How does a protein grip a surface where charged arginines and small polar groups mingle with nonpolar side chains? Covering a polar group strips away its water, so a binder must balance what it buries against the partners it offers. Here the surface belongs to an ArsR family transcriptional regulator from Bacillales, and the binder is a helical minibinder of 94 residues.

Target sequence: MKMEWTLKTDEELRESLRICQFDEGELERQAAFHKGLADPTRLKIVRLLGIAPMCLCELSSALEMPNSTLTHHLRLLERGEVIRSTRLGRNTVFQLTEKEVGEHV

Starting binder: GMTLKEVMEEILRLIRNGEDEERAEELLEQAVEMAFDLFENGFTKENADAIYDFYEKDAEANYYFFMAAEDMGYSLDQIDSLMQAVKAFREANQ

Modelled complex:
Amino acid sequence: MKMEWTLKTDEELRESLRICQFDEGELERQAAFHKGLADPTRLKIVRLLGIAPMCLCELSSALEMPNSTLTHHLRLLERGEVIRSTRLGRNTVFQLTEKEVGEHV
Amino acid sequence: GMTLKEVMEEILRLIRNGEDEERAEELLEQAVEMAFDLFENGFTKENADAIYDFYEKDAEANYYFFMAAEDMGYSLDQIDSLMQAVKAFREANQ
């Protein structure tokens, strides 16, 4: 099958934009979600948390990763709403959110 | 007032004991301000050691420092740059 393409007028382009009905806030949230997942190390963190919730020390030990490096990754995942944290006693425990995680993993 | 080391040690005590979260948050903001001021104006050995001991030796303290700094408007890249600068200073001044 052949792709059909013709050059669009400015009026046709304005109509295309209107049909899309961009929600800038939602687009920014979607971009942060994908940015959170766009790293092999962060994908490992997501896979580990898919098995069970884990604390900072467990993730640091499992990944053999310095605290500051791990924290940077966790903050990016949290900004993307890929993970959430809960304080349980002396520990900060992370778990996956209900957001669709498999789209790019 | 308190030195940076004293501020950071008190934060660790409050976090580990689960005491006075509001006080710990206030001290975290103070520690962030002091750390970034040193980053701009130059470290001393004592202050670089205090920052390093605070964030590299305690995973919870490190996590809370990042959170406090982000809440104050610092980017993750700025926080990483601070952490790298502290490490570099310490290595140069063993």
């Amino acid at each position: 099958m052949k792709m059909e393409w013709t050059l669009k007028t400015d009026e046709e382009l304005r109509e295309s934009l209107r049909i899309c009905q961009f929600d800038e806030g939602e687009l920014e949230r979607q971009a942060a979600f994908h940015k959170g997942l766009a790293d092999p190390t962060r994908l490992k963190i997501v896979r580990l948390l898919g098995i069970a919730p884990m604390c900072l020390c467990e993730l640091s030990s499992a990944l053999e990763m310095p605290n500051s490096t791990l924290t940077h990754h966790l903050r990016l995942l949290e900004r993307g709403e890929v993970i959430r944290s809960t304080r349980l006693g002396r520990n900060t425990v992370f778990q996956l959110t209900e957001k669709e995680v498999g789209e790019h993993v | 007032g308190m030195t940076l080391k004293e501020v950071m040690e008190e934060i660790l005590r409050l976090i580990r004991n689960g005491e006075d979260e509001e006080r710990a948050e206030e001290l975290l903001e103070q520690a962030v301000e002091m750390a970034f001021d040193l980053f701009e104006n130059g470290f001393t050995k004592e202050n670089a050691d205090a920052i390093y001991d605070f964030y590299e030796k305690d995973a919870e303290a490190n996590y809370y420092f990042f959170m406090a700094a982000e809440d104050m408007g610092y980017s993750l890249d700025q926080i990483d740059s601070l952490m790298q600068a502290v490490k570099a200073f310490r290595e140069a001044n063993q």

All structures and effects on binding are computed estimates, untested by experiment. Each trial alters the best binder so far, called the baseline. Residues belong to the binder unless marked as the target's.

## Trial 1: D58L

Would you estimate that D58L strengthens, weakens or preserves binding?

Result: Weakens it greatly, by this estimate. D58 lies in a loop and only grazes target N67, yet with leucine the binder cannot be placed reliably. Aspartate may help shape the loop, a role the contacts would not reveal.

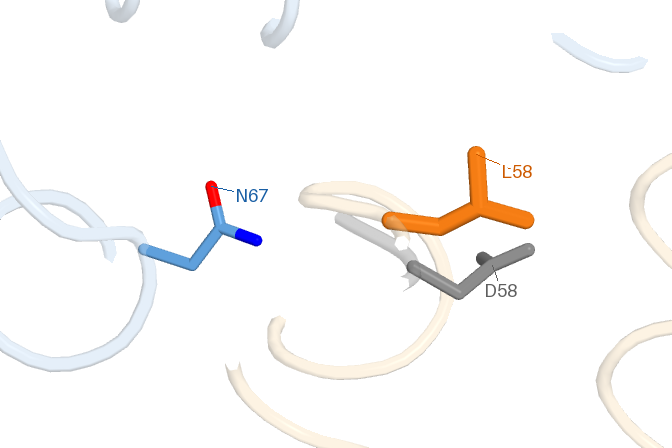
D58L beside target N67, with the old side chain gray, the new one orange and the target blue. Only one of the repeated predictions is pictured each time, with dashes for its possible hydrogen bonds; the discussion ignores those that don't recur across predictions.

## Trial 2: Y64R

Is the Y64R variant expected to bind worse?

Result: No, better, and it becomes the baseline. On helix 4, Y64 rests against target R87 and hydrogen-bonds to it. Arginine instead puts one positive charge near another, so the contacts do not explain the gain.

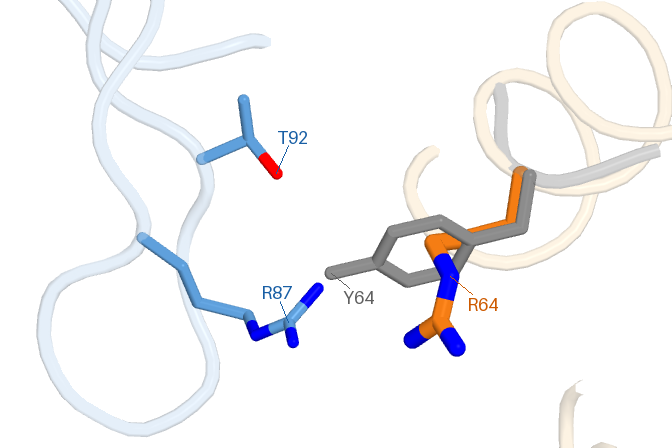
Y64R with target R87 and T92.

## Trial 3: F66D

Should F66D be considered a downgrade from the baseline?

Result: Yes, a predicted downgrade. The F66 ring on helix 4 lies across target S68, T71, H72 and R75. Aspartate keeps only target R75, and its favorable charge apparently cannot replace the ring's coverage.

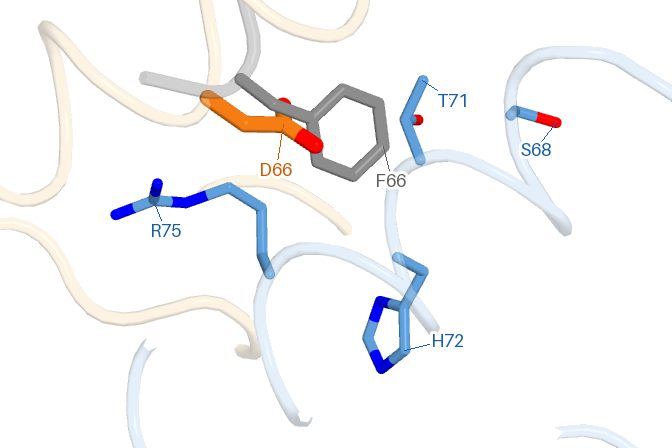
F66D with target S68, T71, H72 and R75.

## Trial 4: M67E

How should M67E rank against the baseline?

Result: Level in predicted binding, so methionine stays. Both side chains reach from helix 4 to lie against target R75, and glutamate adds a salt bridge to target R87. The cost of taking water from the charges may cancel that benefit.

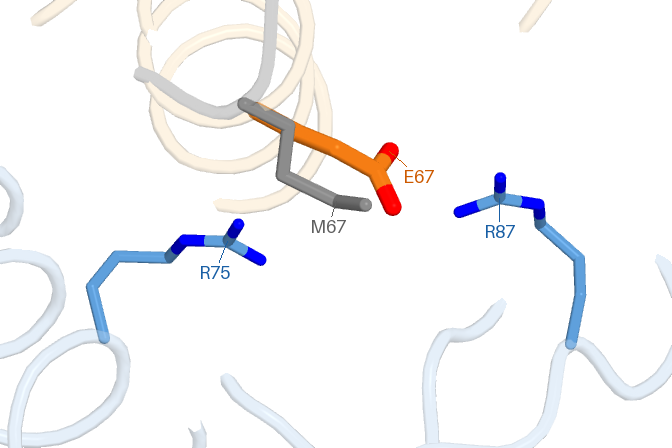
M67E with target R75 and R87.

## Trial 5: L76N

Does L76N make this a better binder?

Result: No, a far worse one in the prediction. The binder's L76, on helix 5, nestles among target H72, R75, L76 and R79. With asparagine, no dependable complex emerges, suggesting that this patch needs a nonpolar partner.

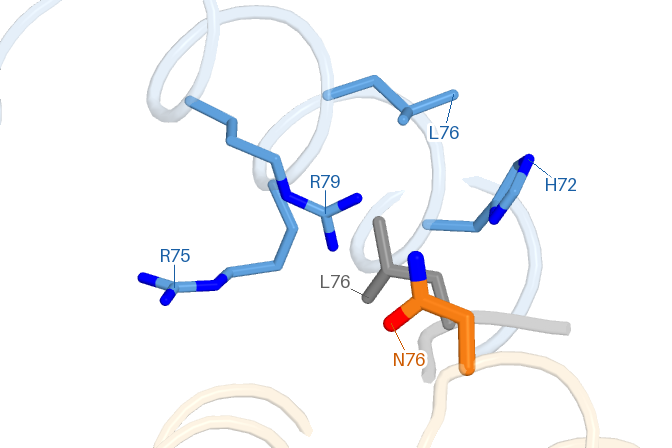
L76N with target H72, R75, L76 and R79.

## Trial 6: A59S and E60A

Do A59S and E60A together strengthen, weaken or preserve binding?

Result: Weaken it, by this estimate. On helix 4, A59 skims target L56 and N67, while E60 lies against target L56, N91 and T92, hydrogen-bonding to the threonine's backbone and side chain. The variant's placement is uncertain. Alanine cannot supply those bonds, but either swap could be responsible.

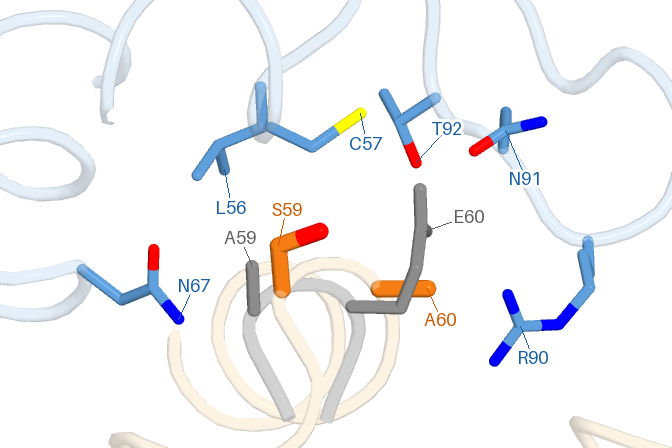
A59S and E60A with target L56, C57, N67, R90, N91 and T92.

## Trial 7: F66N

Is F66N predicted to bind worse?

Result: Yes, much worse. Once the ring spanning target S68, T71, H72 and R75 is gone, the binder has no convincing position. Asparagine is neutral, so the earlier loss with aspartate probably involves more than charge.

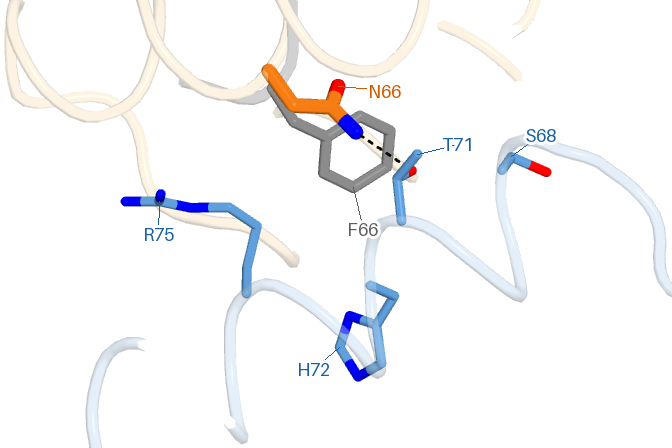
F66N with target S68, T71, H72 and R75.

## Trial 8: F66H

Would you call F66H a downgrade?

Result: Yes, the prediction is a downgrade. Histidine holds on to target T71 and R75 but loses target S68 and H72, and binder D80 stops packing against the latter. A smaller, more polar ring seems an incomplete substitute for phenylalanine.

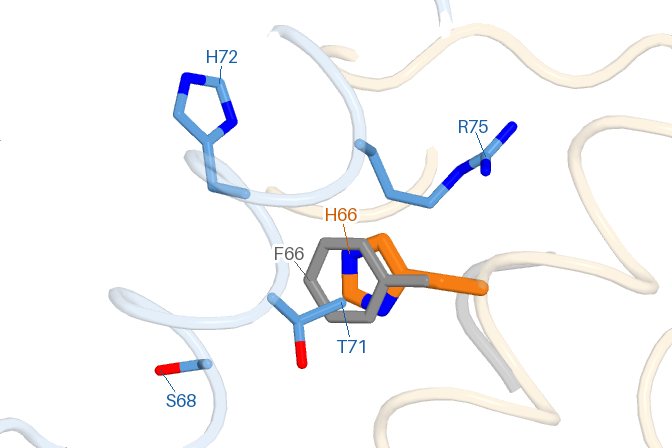
F66H with target S68, T71, H72 and R75.

## Trial 9: D58Q

Where should D58Q rank relative to the baseline?

Result: Below it in predicted binding. Both residues merely brush target N67, so direct contact explains little. Since leucine and glutamine both lose ground, the loop may depend on aspartate's short, charged side chain.

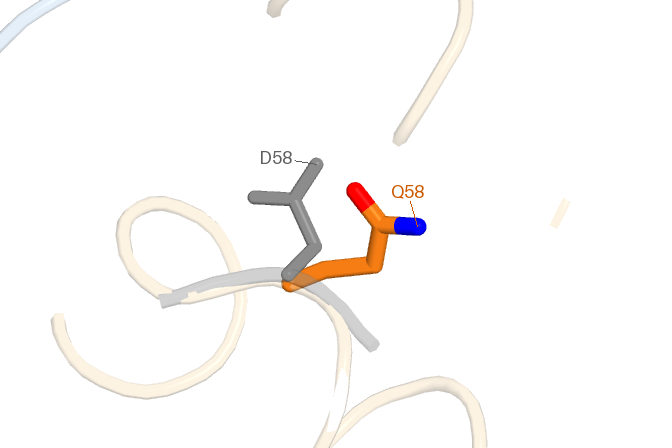
D58Q, with no target residue close enough to draw.

## Trial 10: Q78E

Does Q78E improve the binder?

Result: No, predicted binding is about the same, and the swap is not kept. Neither side chain at this helix 5 position touches the target steadily, so the added charge has no evident partner there.

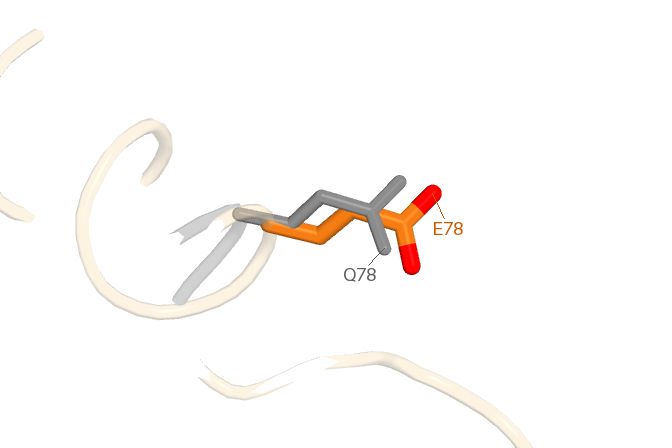
Q78E, with no target residue within drawing range.

## Trial 11: N62Y and L76Q

What is your estimate for N62Y with L76Q: stronger, weaker or unchanged binding?

Result: Weaker, as modelled. On helix 4, Y62 lies against target N67, S68 and T71 but gives up asparagine's hydrogen bond to that threonine. Q76 contacts and hydrogen-bonds to target H72, abandoning target R75, L76 and R79. This fits a nonpolar preference at binder position 76, though the swaps cannot be judged separately.

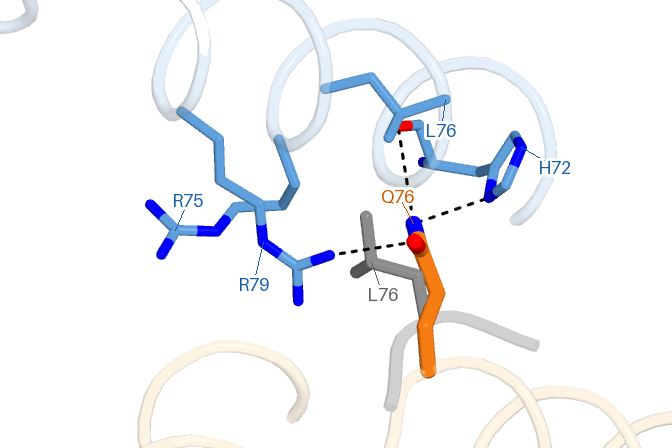
L76Q with target H72, R75, L76 and R79.

## Trial 12: Y55L

Should we expect Y55L to bind worse?

Result: No, it is predicted to bind better and joins the baseline. On helix 3, Y55 makes a backbone hydrogen bond to target N67 and leans on target S68. Leucine only grazes both, while binder N62 gains a hydrogen bond to target S68. Perhaps removing the bulky ring lets neighboring groups settle.

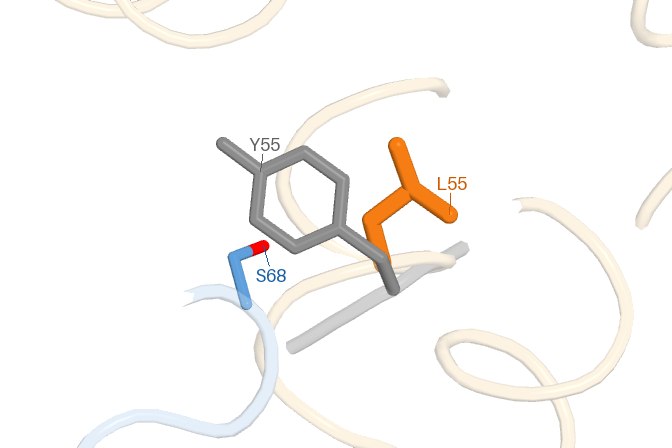
Y55L with target S68.

## Trial 13: M83V

Does M83V count as a downgrade?

Result: No, a predicted upgrade, and it is carried forward. M83 on helix 5 hardly meets target S68, whereas valine sits against it. A compact, branched side chain may fit here with less freedom of motion to lose.

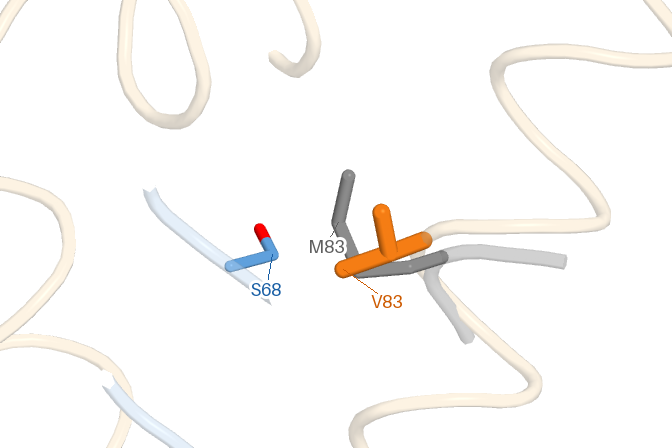
M83V with target S68.

## Trial 14: E60D

How would you rank E60D against the baseline?

Result: Below it in computed binding. Aspartate keeps the charge but is one carbon shorter. The hydrogen bonds to target T92 vanish and contact with target L56 and N91 fades, suggesting that reach matters here.

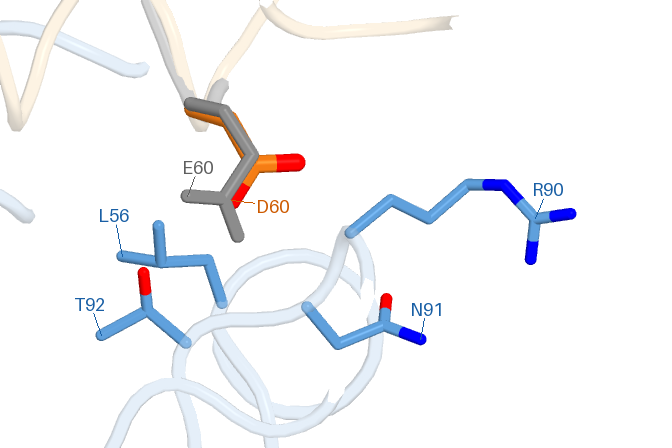
E60D with target L56, R90, N91 and T92.

## Trial 15: L76D

Does L76D yield a better binder?

Result: No, a much worse one, as modelled. Aspartate forms a salt bridge with target R79 but surrenders leucine's packing against target H72, R75 and L76. Binder Y63 and M67 also lose their packing with target R75. An ion pair appears to be poor payment for this nonpolar contact.

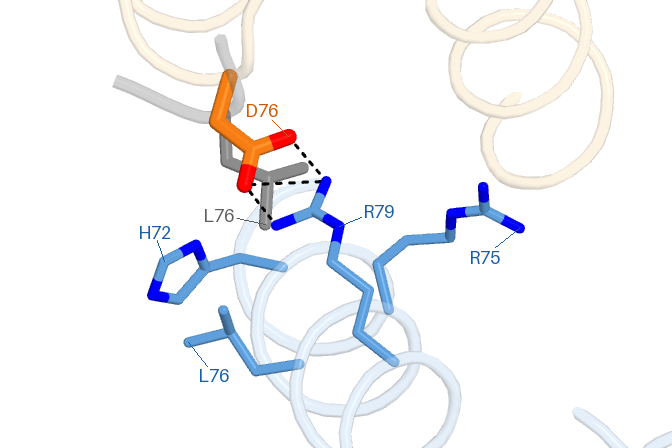
L76D with target H72, R75, L76 and R79.

## Trial 16: E70D

Is E70D likely to strengthen, weaken or preserve binding?

Result: Weaken it, by this estimate. Either acid on helix 4 forms salt bridges with target R75 and R79, but only glutamate also lies along target R75. Binder Y63 loses its packing on that arginine too. Glutamate's extra carbon probably contributes fit beyond the charge.

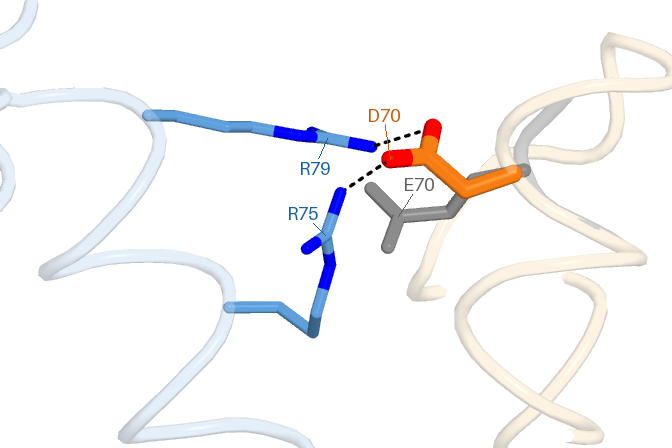
E70D with target R75 and R79.

## Trial 17: A59G and F66V

Is the variant with A59G and F66V expected to bind worse?

Result: Yes, far worse. Glycine loosens alanine's contact with target L56, and valine meets target T71 and R75 where phenylalanine covers target S68 and T71. Both new residues generally suit helices less well, so helix 4 may suffer too, but their shares of the loss are unknown.

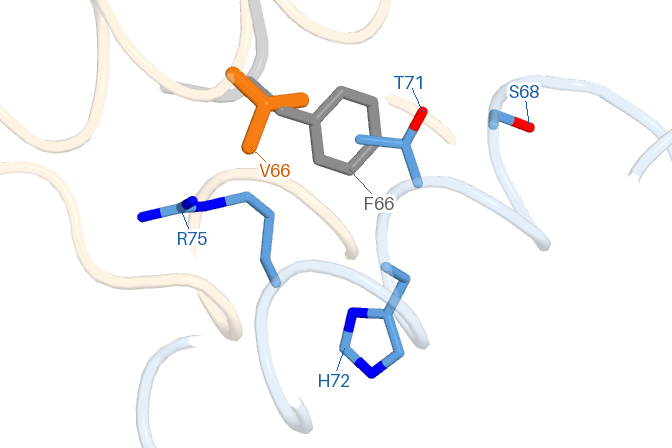
F66V with target S68, T71, H72 and R75.

## Trial 18: A24L and K57G

Should A24L with K57G be considered a downgrade?

Result: No, a predicted upgrade, and both swaps enter the baseline. Position 24 on helix 2 has no lasting target contact, and position 57 on helix 3 only brushes target N67, before and after. The contacts leave the gain unexplained. Either swap might act through the binder's own fold.

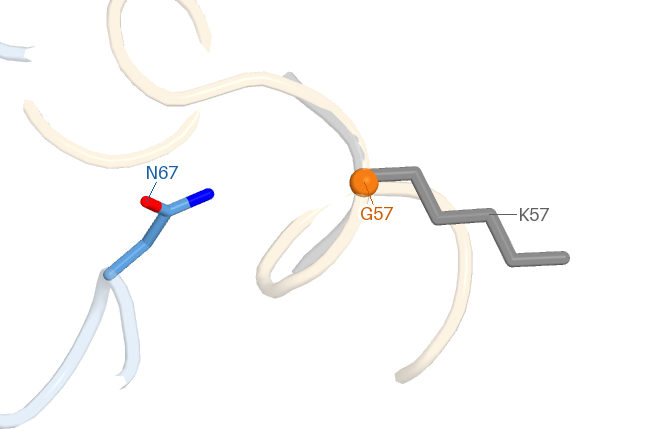
K57G with target N67.

## Trial 19: F66D

How should F66D rank against the present baseline?

Result: Far below it in predicted binding. Aspartate trades the ring's packing on target S68, T71 and H72 for a hydrogen bond to target T71, and binder D80 loses its hydrogen bond to target H72. The penalty exceeds that in trial 3, suggesting that a swap's cost depends on the surrounding design.

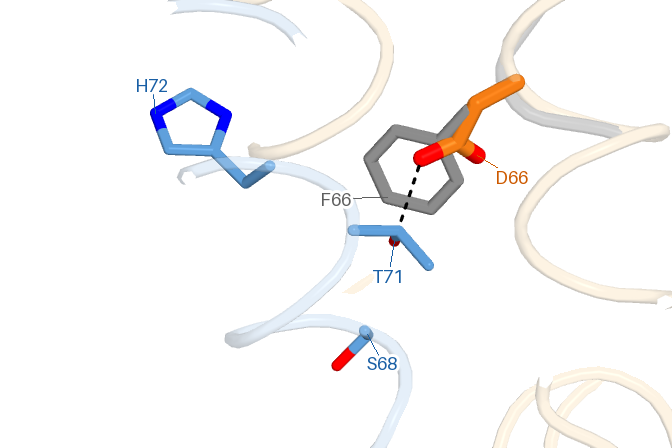
F66D with target S68, T71 and H72.

## What the target asks of a binder

The best design is that of trial 18, carrying A24L, Y55L, K57G, Y64R and M83V. Its predicted binding is far better than the start's, and its interface is modelled with confidence.

Final binder: GMTLKEVMEEILRLIRNGEDEERLEELLEQAVEMAFDLFENGFTKENADAIYDFLEGDAEANYRFFMAAEDMGYSLDQIDSLVQAVKAFREANQ

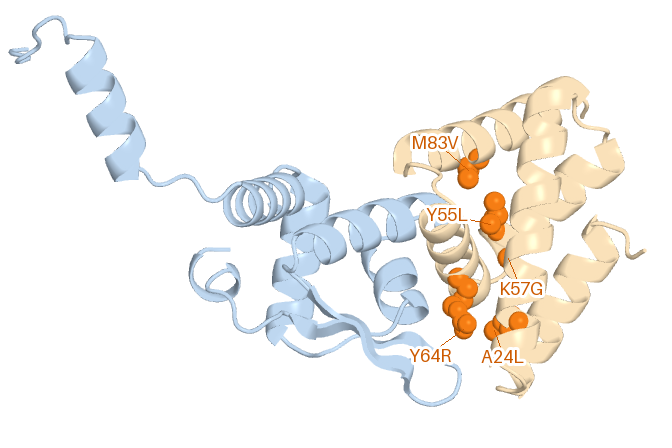
The whole final complex, with the target pale blue, the binder pale orange and side chains that differ from the start as orange spheres.

The predictions favor an interface carried by binder helices 4 and 5, with nonpolar side chains against the target helix running through S68, H72 and R79. That means phenylalanine at binder position 66, leucine at 76 and compact valine at 83. Around them, glutamate is preferred to aspartate: E60 reaches target T92, and E70 both packs and pairs with target R75 while also pairing with target R79.

In the final model, Y63 adds packing on target L56, T92 and F94, and E56, N62 and D80 add hydrogen bonds, though none of these is varied alone. The predictions also favor D58, L55, R64 and the pairing of L24 with G57, for reasons their direct contacts leave unclear.

They argue against shortening the glutamates, replacing the loop aspartate, or putting polar residues at binder positions 66 and 76, even when the swap offers a new hydrogen bond or salt bridge.